# Nanobody design against a Xylariales SnoaL-like domain-containing protein

Target sequence: MAAPQETSSSLAQKKLKTREFYQSYLDACNDQDWDRMQQFYALPHVLVDGEPRTPSQLIERAKSMVAGFADWRLEIWHFAVDGDLIYVHLKLGGTHTAAFHGVEPTGRRVDTTEFALYRLVDGKFVEIWPMLNMEAVMSQIQ

Starting nanobody, numbered sequentially along the chain: DVQLQASGGGSVQAGGSLRLSCVASQNISSFILLGWYRQVPGSQRERVALILYGSTYYAGSVEGRFTISRDNAKNSIYLQMNNLKPEDSAVYYCRAFDYGDYWGQGTQVTVSS

Modelled complex:
């Protein structure tokens, strides 16, 4: 009877599969496919910095961003996995082509970053700790 | 669900001052947008002053005369309005936005010449 083996190759394979899953989430975000995007979130809510938020609330937050920056896009910069936690450093950017919460469009291209933690359980995000650098965005459209 | 209660409106002569207050039913210290908007009948709501991602923004027509501020301990947002003009007459609405979009009921400001 053979015992299960755990190898460094097995851990690398888990990281690759988890990264591919996370990329499919970003693809939904970047396609602005709200129905597909919300399928990644746990029901009835996701904990965001410890507070319950519904998938609809998370989608509305994303919509508010693209309302000002219709070409808003996210890419993985650095990625790590530890157990059920995803550690990601994202590059984000877009062009300020429409009013953003009443701030008139400047036409300026902006770039920023986000460091975020996600807890992934049974194919759903159950908790998120987002650290998006919006100060950089706001300073670039001043 | 966050409820916002606006107050401090009234009638004042041109050149006068008013201070608007907006009290939230729960902690709003982490909200990404806190602001004041105004509306005259037949027009769309327009931005007056806001704190958005920690930066302040004012409509050009009120800059230098109005100041937005907050008191996190009191879950409150304020608008200090100085050197008021007849064109500032409107219903003023406070707003708080995070993962929800919440609006106060409005408070009437009337400035007579």
């Amino acid at each position: 009877m053979a015992a299960p083996q755990e190898t460094s190759s097995s851990l690398a394979q888990k990281k690759l599969k988890t990264r591919e899953f996370y990329q499919s989430y970003l693809d939904a975000c970047n396609d602005q496919d709200w129905d597909r995007m919300q399928q990644f979130y746990a029901l009835p809510h996701v904990l965001v910095d410890g507070e319950p938020r519904t998938p609809s609330q998370l989608i509305e937050r994303a919509k508010s961003m693209v309302a000002g920056f219709a070409d808003w896009r996210l890419e993985i910069w650095h990625f790590a996995v530890d157990g059920d936690l995803i550690y990601v450093h994202l590059k984000l950017g877009g062009t300020h082509t429409a009013a953003f919460h009443g701030v008139e469009p400047t036409g300026r291209r902006v770039d920023t970053t986000e460091f975020a933690l996600y807890r992934l359980v049974d194919g759903k995000f159950v908790e998120i700790w987002p650290m998006l650098n919006m100060e950089a965005v706001m300073s670039q459209i001043q | 669900d966050v409820q916002l209660q606006a107050s401090g409106g009234g009638s004042v002569q041109a050149g006068g001052s008013l201070r608007l207050s907006c009290v939230a039913s729960q902690n709003i210290s982490s909200f990404i947008l806190l602001g004041w908007y105004r509306q005259v009948p037949g027009s769309q709501r327009e931005r007056v002053a806001l704190i958005l991602y920690g930066s302040t923004y004012y409509a050009g027509s009120v800059e230098g005369r109005f100041t937005i501020s907050r008191d996190n301990a009191k879950n409150s947002i304020y608008l200090q309005m100085n050197n008021l003009k007849p064109e500032d007459s409107a219903v003023y609405y406070c707003r708080a936005f995070d993962y929800g979009d919440y609006w106060g009921q409005g408070t009437q400001v009337t400035v007579s010449s």

All structures and outcomes here are computed rather than measured, with each replacement judged by how the predicted interface changes.

## F97S/Y102F

The paired replacement F97S/Y102F ranks far lower than the starting sequence. In CDR3, F97 rests against target S64 and H101, while Y102 only grazes target Q57. The variant has no reliable docked position. Shrinking F97 to serine removes a broad packing surface, a plausible cause, although this design cannot separate the two replacements.

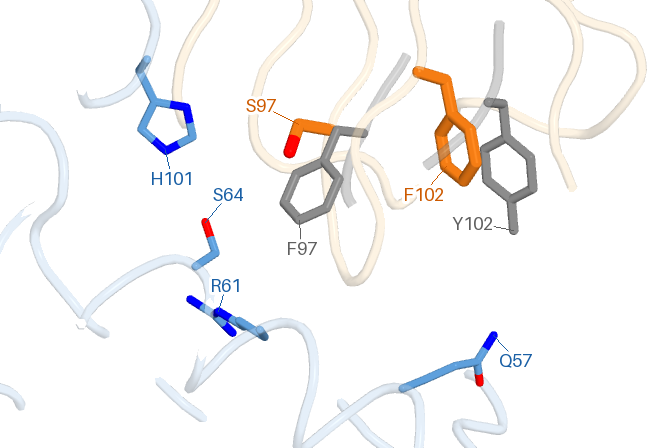
F97S/Y102F near target Q57, R61, S64 and H101, with old side chains in gray, new ones in orange and target residues in blue. Only one of the repeated predictions is pictured each time, with dashes for its possible hydrogen bonds; the discussion ignores those that don't recur across predictions.

## F97H

On its own, F97H is predicted to diminish binding sharply. Histidine keeps a flat ring where phenylalanine meets target S64 and H101, yet no convincing complex forms in the model. A smaller, more polar ring appears to be a poor substitute.

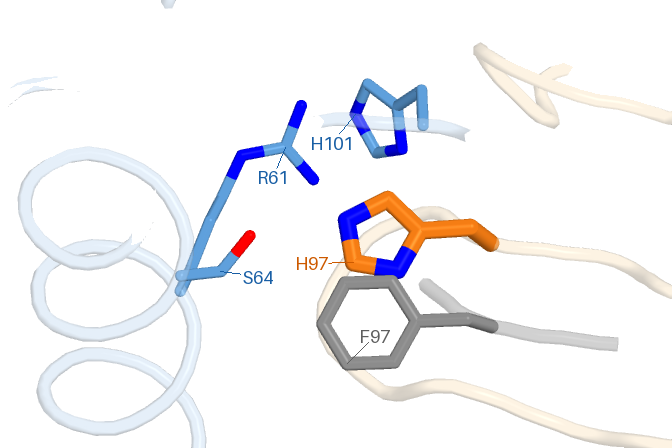
F97H with target R61, S64 and H101.

## Y99R

With Y99R, the design ranks much lower. This CDR3 tyrosine lies against target V48, R53, Q57, L58 and R61, and with arginine the nanobody's placement becomes uncertain. A ring can cover both hydrophobic residues and the aliphatic stems of arginines. The replacement probably loses that fit while bringing positive charge close to two positive target side chains.

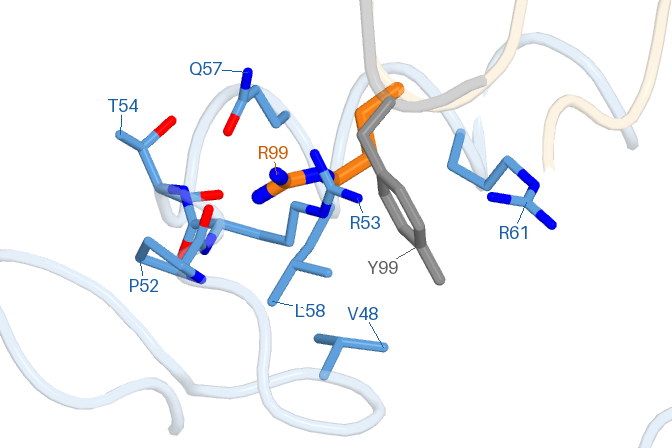
Y99R laid onto the earlier pose, with target V48, P52, R53, T54, Q57, L58 and R61.

## I32D

I32D is predicted to boost binding greatly. In CDR1, isoleucine merely leans on target R61, whereas aspartate forms a salt bridge with it. Framework Y37 also gains a hydrogen bond to the backbone of target H101. Pairing the arginine's charge likely explains much of the gain, and this design becomes the parent sequence.

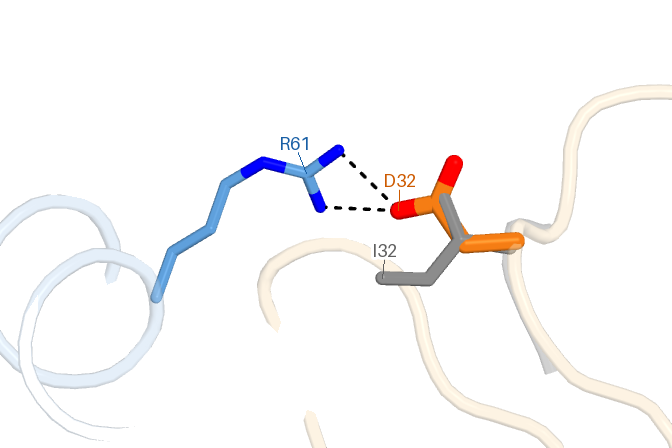
I32D beside target R61.

## F97M

The F97M design ranks far below the parent sequence. The phenylalanine's packing against target S64 and H101 gives way to a complex that cannot be modelled with confidence. Methionine is hydrophobic but flexible, which suggests that this position needs shape as well as nonpolar surface.

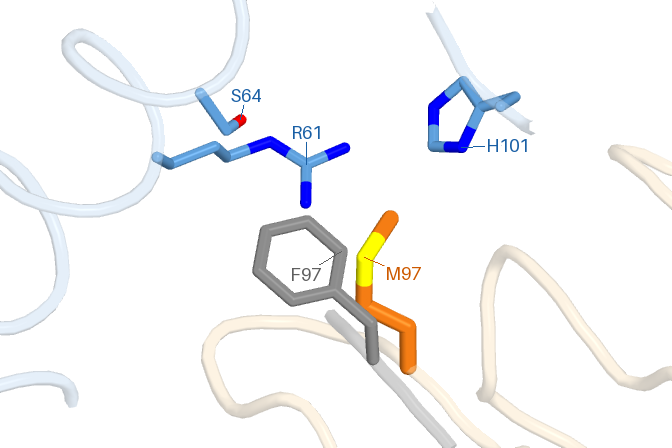
F97M with target R61, S64 and H101.

## D32N

Predicted binding diminishes with D32N. The salt bridge to target R61 disappears, and asparagine finds no lasting partner. In CDR2, L52 also loses target H101, and Y53 loses target F100. Because asparagine is nearly the same size as aspartate but neutral, the comparison points to charge as the useful feature. D32 stays.

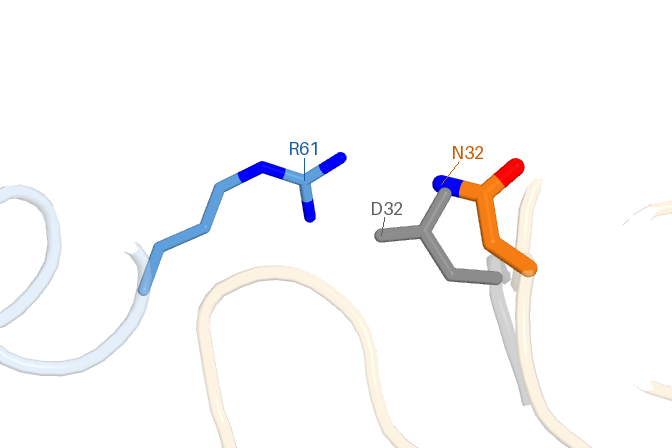
D32N beside target R61.

## F97L

F97L ranks much lower than the parent sequence. With leucine in place of the ring that meets target S64 and H101, the model finds no dependable binding arrangement. Together with histidine and methionine, this suggests a need for a side chain that is at once large, flat and nonpolar.

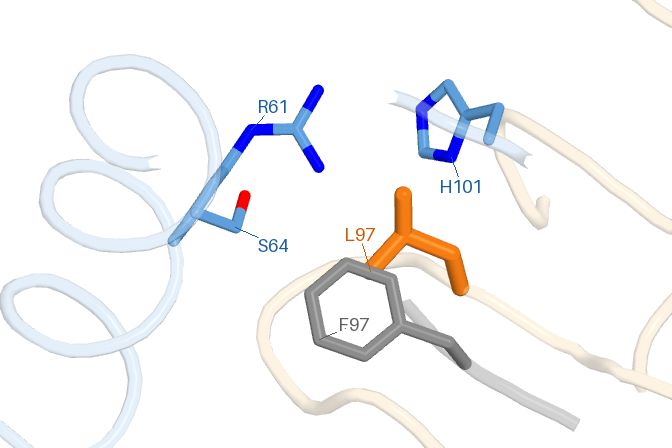
F97L with target R61, S64 and H101.

## Y53R

Y53R leaves predicted binding essentially unchanged. The CDR2 tyrosine lies against target F100, M134 and M138, while the arginine holds no consistent contact. Nearby, binder S55 gains packing and a hydrogen bond with target E135. However, L52 loses target F100 and H101, and framework R47 loses its hydrogen bond to the target G102 backbone. These shifts may roughly cancel, and the parent sequence keeps Y53.

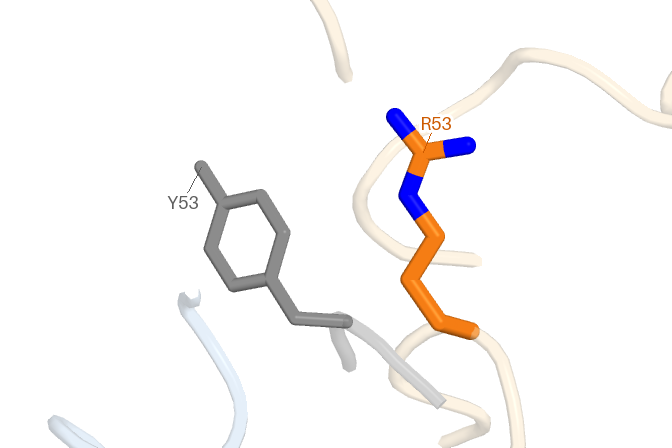
Y53R with the old binder laid onto the new pose, where no target residue is close enough to be drawn.

## L52F/F97L

Combining L52F and F97L gives a design that ranks lower. In the parent sequence, L52 sits against target F100, H101 and M138, and F97 against S64 and H101. The variant docks differently: F52 meets target H78, F79, A80, Y87, V88, H89 and F115, while L97 just brushes L11, V81 and D82.

Since F97L alone already unsettles the original arrangement, this says little about how F52 would fit the original site. Neither replacement is kept.

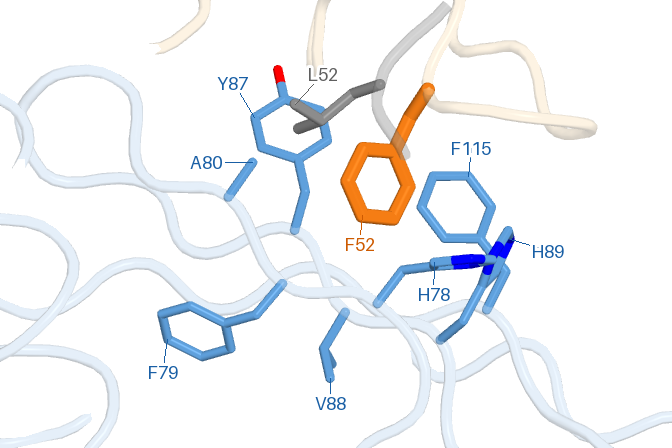
L52F with the old binder laid onto the new pose, showing target H78, F79, A80, Y87, V88, H89 and F115.

## Y57H

The replacement Y57H is predicted to boost binding. In CDR2, tyrosine contacts target V103 and M138 and hydrogen-bonds to Q142. Histidine keeps the packing but not the hydrogen bond in this model, and binder F97 loses touch with target S64. The smaller ring may sit more comfortably, but the contacts do not explain the gain. H57 joins D32 in the parent sequence.

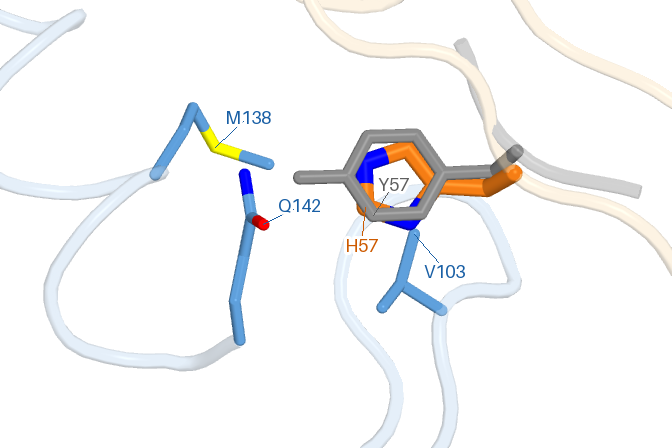
Y57H with target V103, M138 and Q142.

## L34M/Y53R

Together, L34M and Y53R rank higher than the parent sequence. CDR1 position 34 has no persistent target contact as either leucine or methionine. At binder position 53, tyrosine's packing on target F100, M134 and M138 gives way to a backbone hydrogen bond with E135. Binder L52 shifts from target F100 and H101 toward M134 and E135, and target V103 now meets binder R47 instead of H57.

CDR2 thus seems to settle against the helix carrying target E135. Y53R alone made no clear difference, but that was before Y57H, so the gain cannot be assigned to either replacement. Both are carried forward.

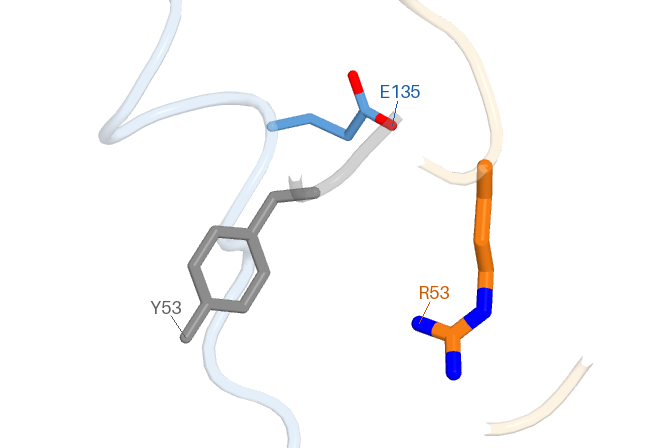
Y53R with the old binder laid onto the new pose, showing target E135.

## R95S

R95S is predicted to diminish binding severely. This CDR3 arginine hydrogen-bonds to target H101, while serine makes no stable contact, probably because it is too short. Binder R47 loses its hydrogen bond to target G102, and H57 loses one that it makes to target Q142 in the current parent sequence. New packing, of binder L33 on target M138 and binder Y37 on target G102, does not compensate. R95 may help hold the surrounding interface in register.

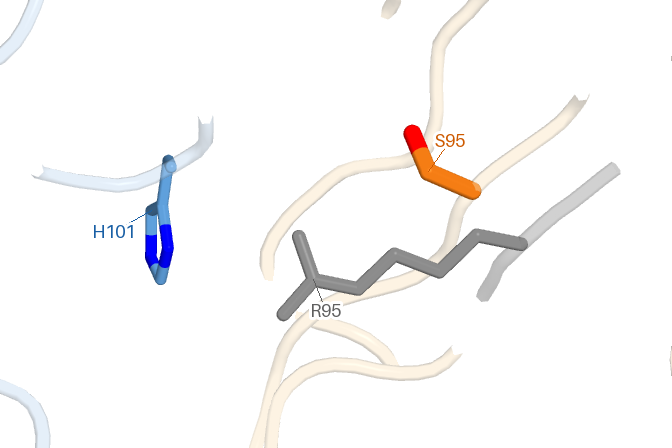
R95S beside target H101.

## Y99G

The design carrying Y99G ranks far lower. Tyrosine covers target V48, R53, L58 and R61 in the parent sequence, and with glycine no trustworthy complex emerges. Removing the side chain presumably leaves this patch bare and may also loosen CDR3.

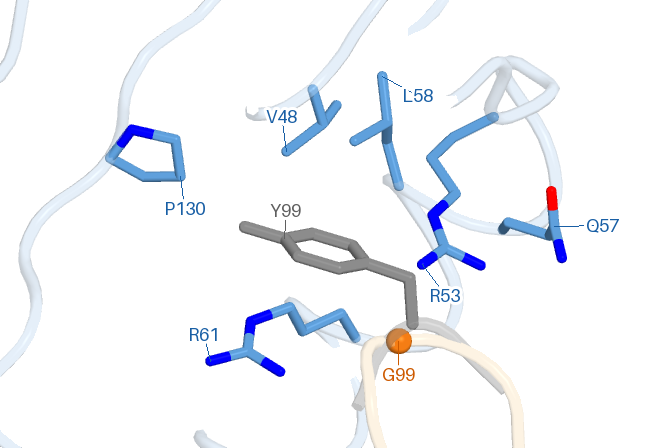
Y99G laid onto the earlier pose, with target V48, R53, Q57, L58, R61 and P130.

## G54K/Y99A

Predicted binding diminishes steeply with G54K/Y99A. In CDR2, the G54 backbone hydrogen-bonds to target E135, while Y99 covers target V48, R53, L58 and R61. The variant has no well-defined docking. Given the glycine result, cutting Y99 down to alanine could be enough to explain this, so the effect of lysine remains unknown.

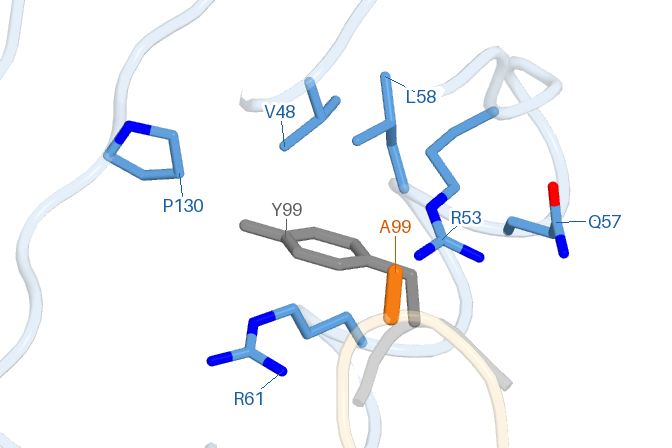
Y99A laid onto the earlier pose, with target V48, R53, Q57, L58, R61 and P130.

## D32P/L50F

D32P/L50F ranks far beneath the parent sequence. D32 supplies the salt bridge to target R61, and CDR2 residue L50 lightly touches target H101 and M138. With both replaced, the model cannot place the nanobody reliably. Proline removes the charge and constrains the backbone, while phenylalanine might crowd its neighbors. Either or both could be responsible.

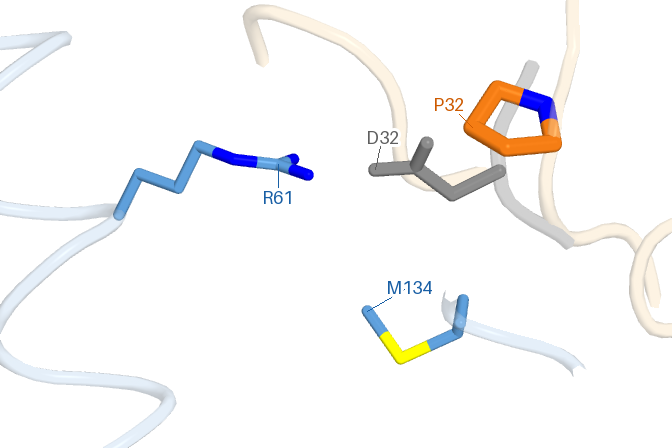
D32P laid onto the earlier pose, with target R61 and M134.

## Y99L

Y99L is predicted to diminish binding by a wide margin. Leucine offers hydrophobic bulk where tyrosine meets target V48, R53, L58 and R61, but the docking is again uncertain. Along with arginine, glycine and alanine, it suggests that this patch favors a broad aromatic side chain. The hydroxyl's importance is untested.

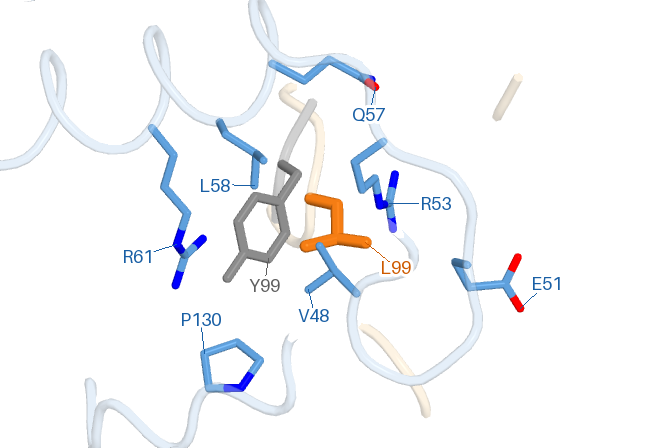
Y99L laid onto the earlier pose, with target V48, E51, R53, Q57, L58, R61 and P130.

## What the target wants from a binder

The best design carries I32D/L34M/Y53R/Y57H. It ranks far higher than the starting sequence, and its interface is predicted with confidence.

Final sequence: DVQLQASGGGSVQAGGSLRLSCVASQNISSFDLMGWYRQVPGSQRERVALILRGSTHYAGSVEGRFTISRDNAKNSIYLQMNNLKPEDSAVYYCRAFDYGDYWGQGTQVTVSS

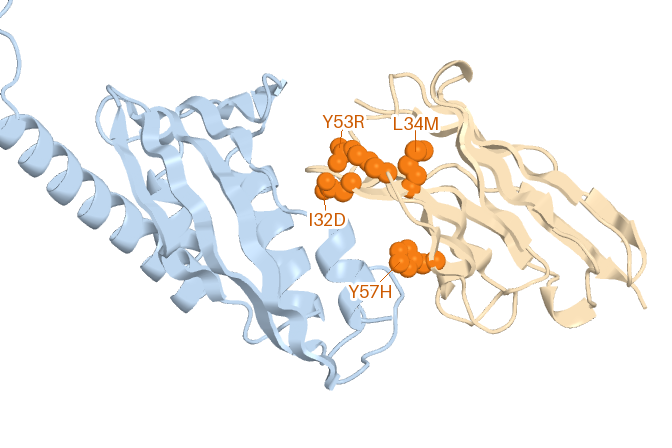
The final complex, with the target in pale blue, the binder in pale orange and side chains that differ from the start as orange spheres.

Around target R53 and R61, the predictions favor negative charge beside an aromatic ring. Binder D32 pairs with R61, D98 pairs with target R53, and Y99 covers both arginines along with V48 and L58. Of the two aspartates, only D32 is tested by replacement.

At the target loop from H101 to V103, they favor phenylalanine at binder position 97 and a long hydrogen-bonding arginine at 95, both meeting H101. Binder L33 adds packing, while framework Y37 and R47 bond to the loop's backbone.

CDR2 appears more adaptable. Binder L52 lies against target M134, E135 and M138, the backbone of R53 and G54 joins S55 in hydrogen bonding to E135, and histidine is preferred over tyrosine at 57, beside target M138 and Q142.

The predictions argue against neutralizing D32, shortening R95 to serine, or trading F97 or Y99 for smaller or nonaromatic side chains, even hydrophobic ones.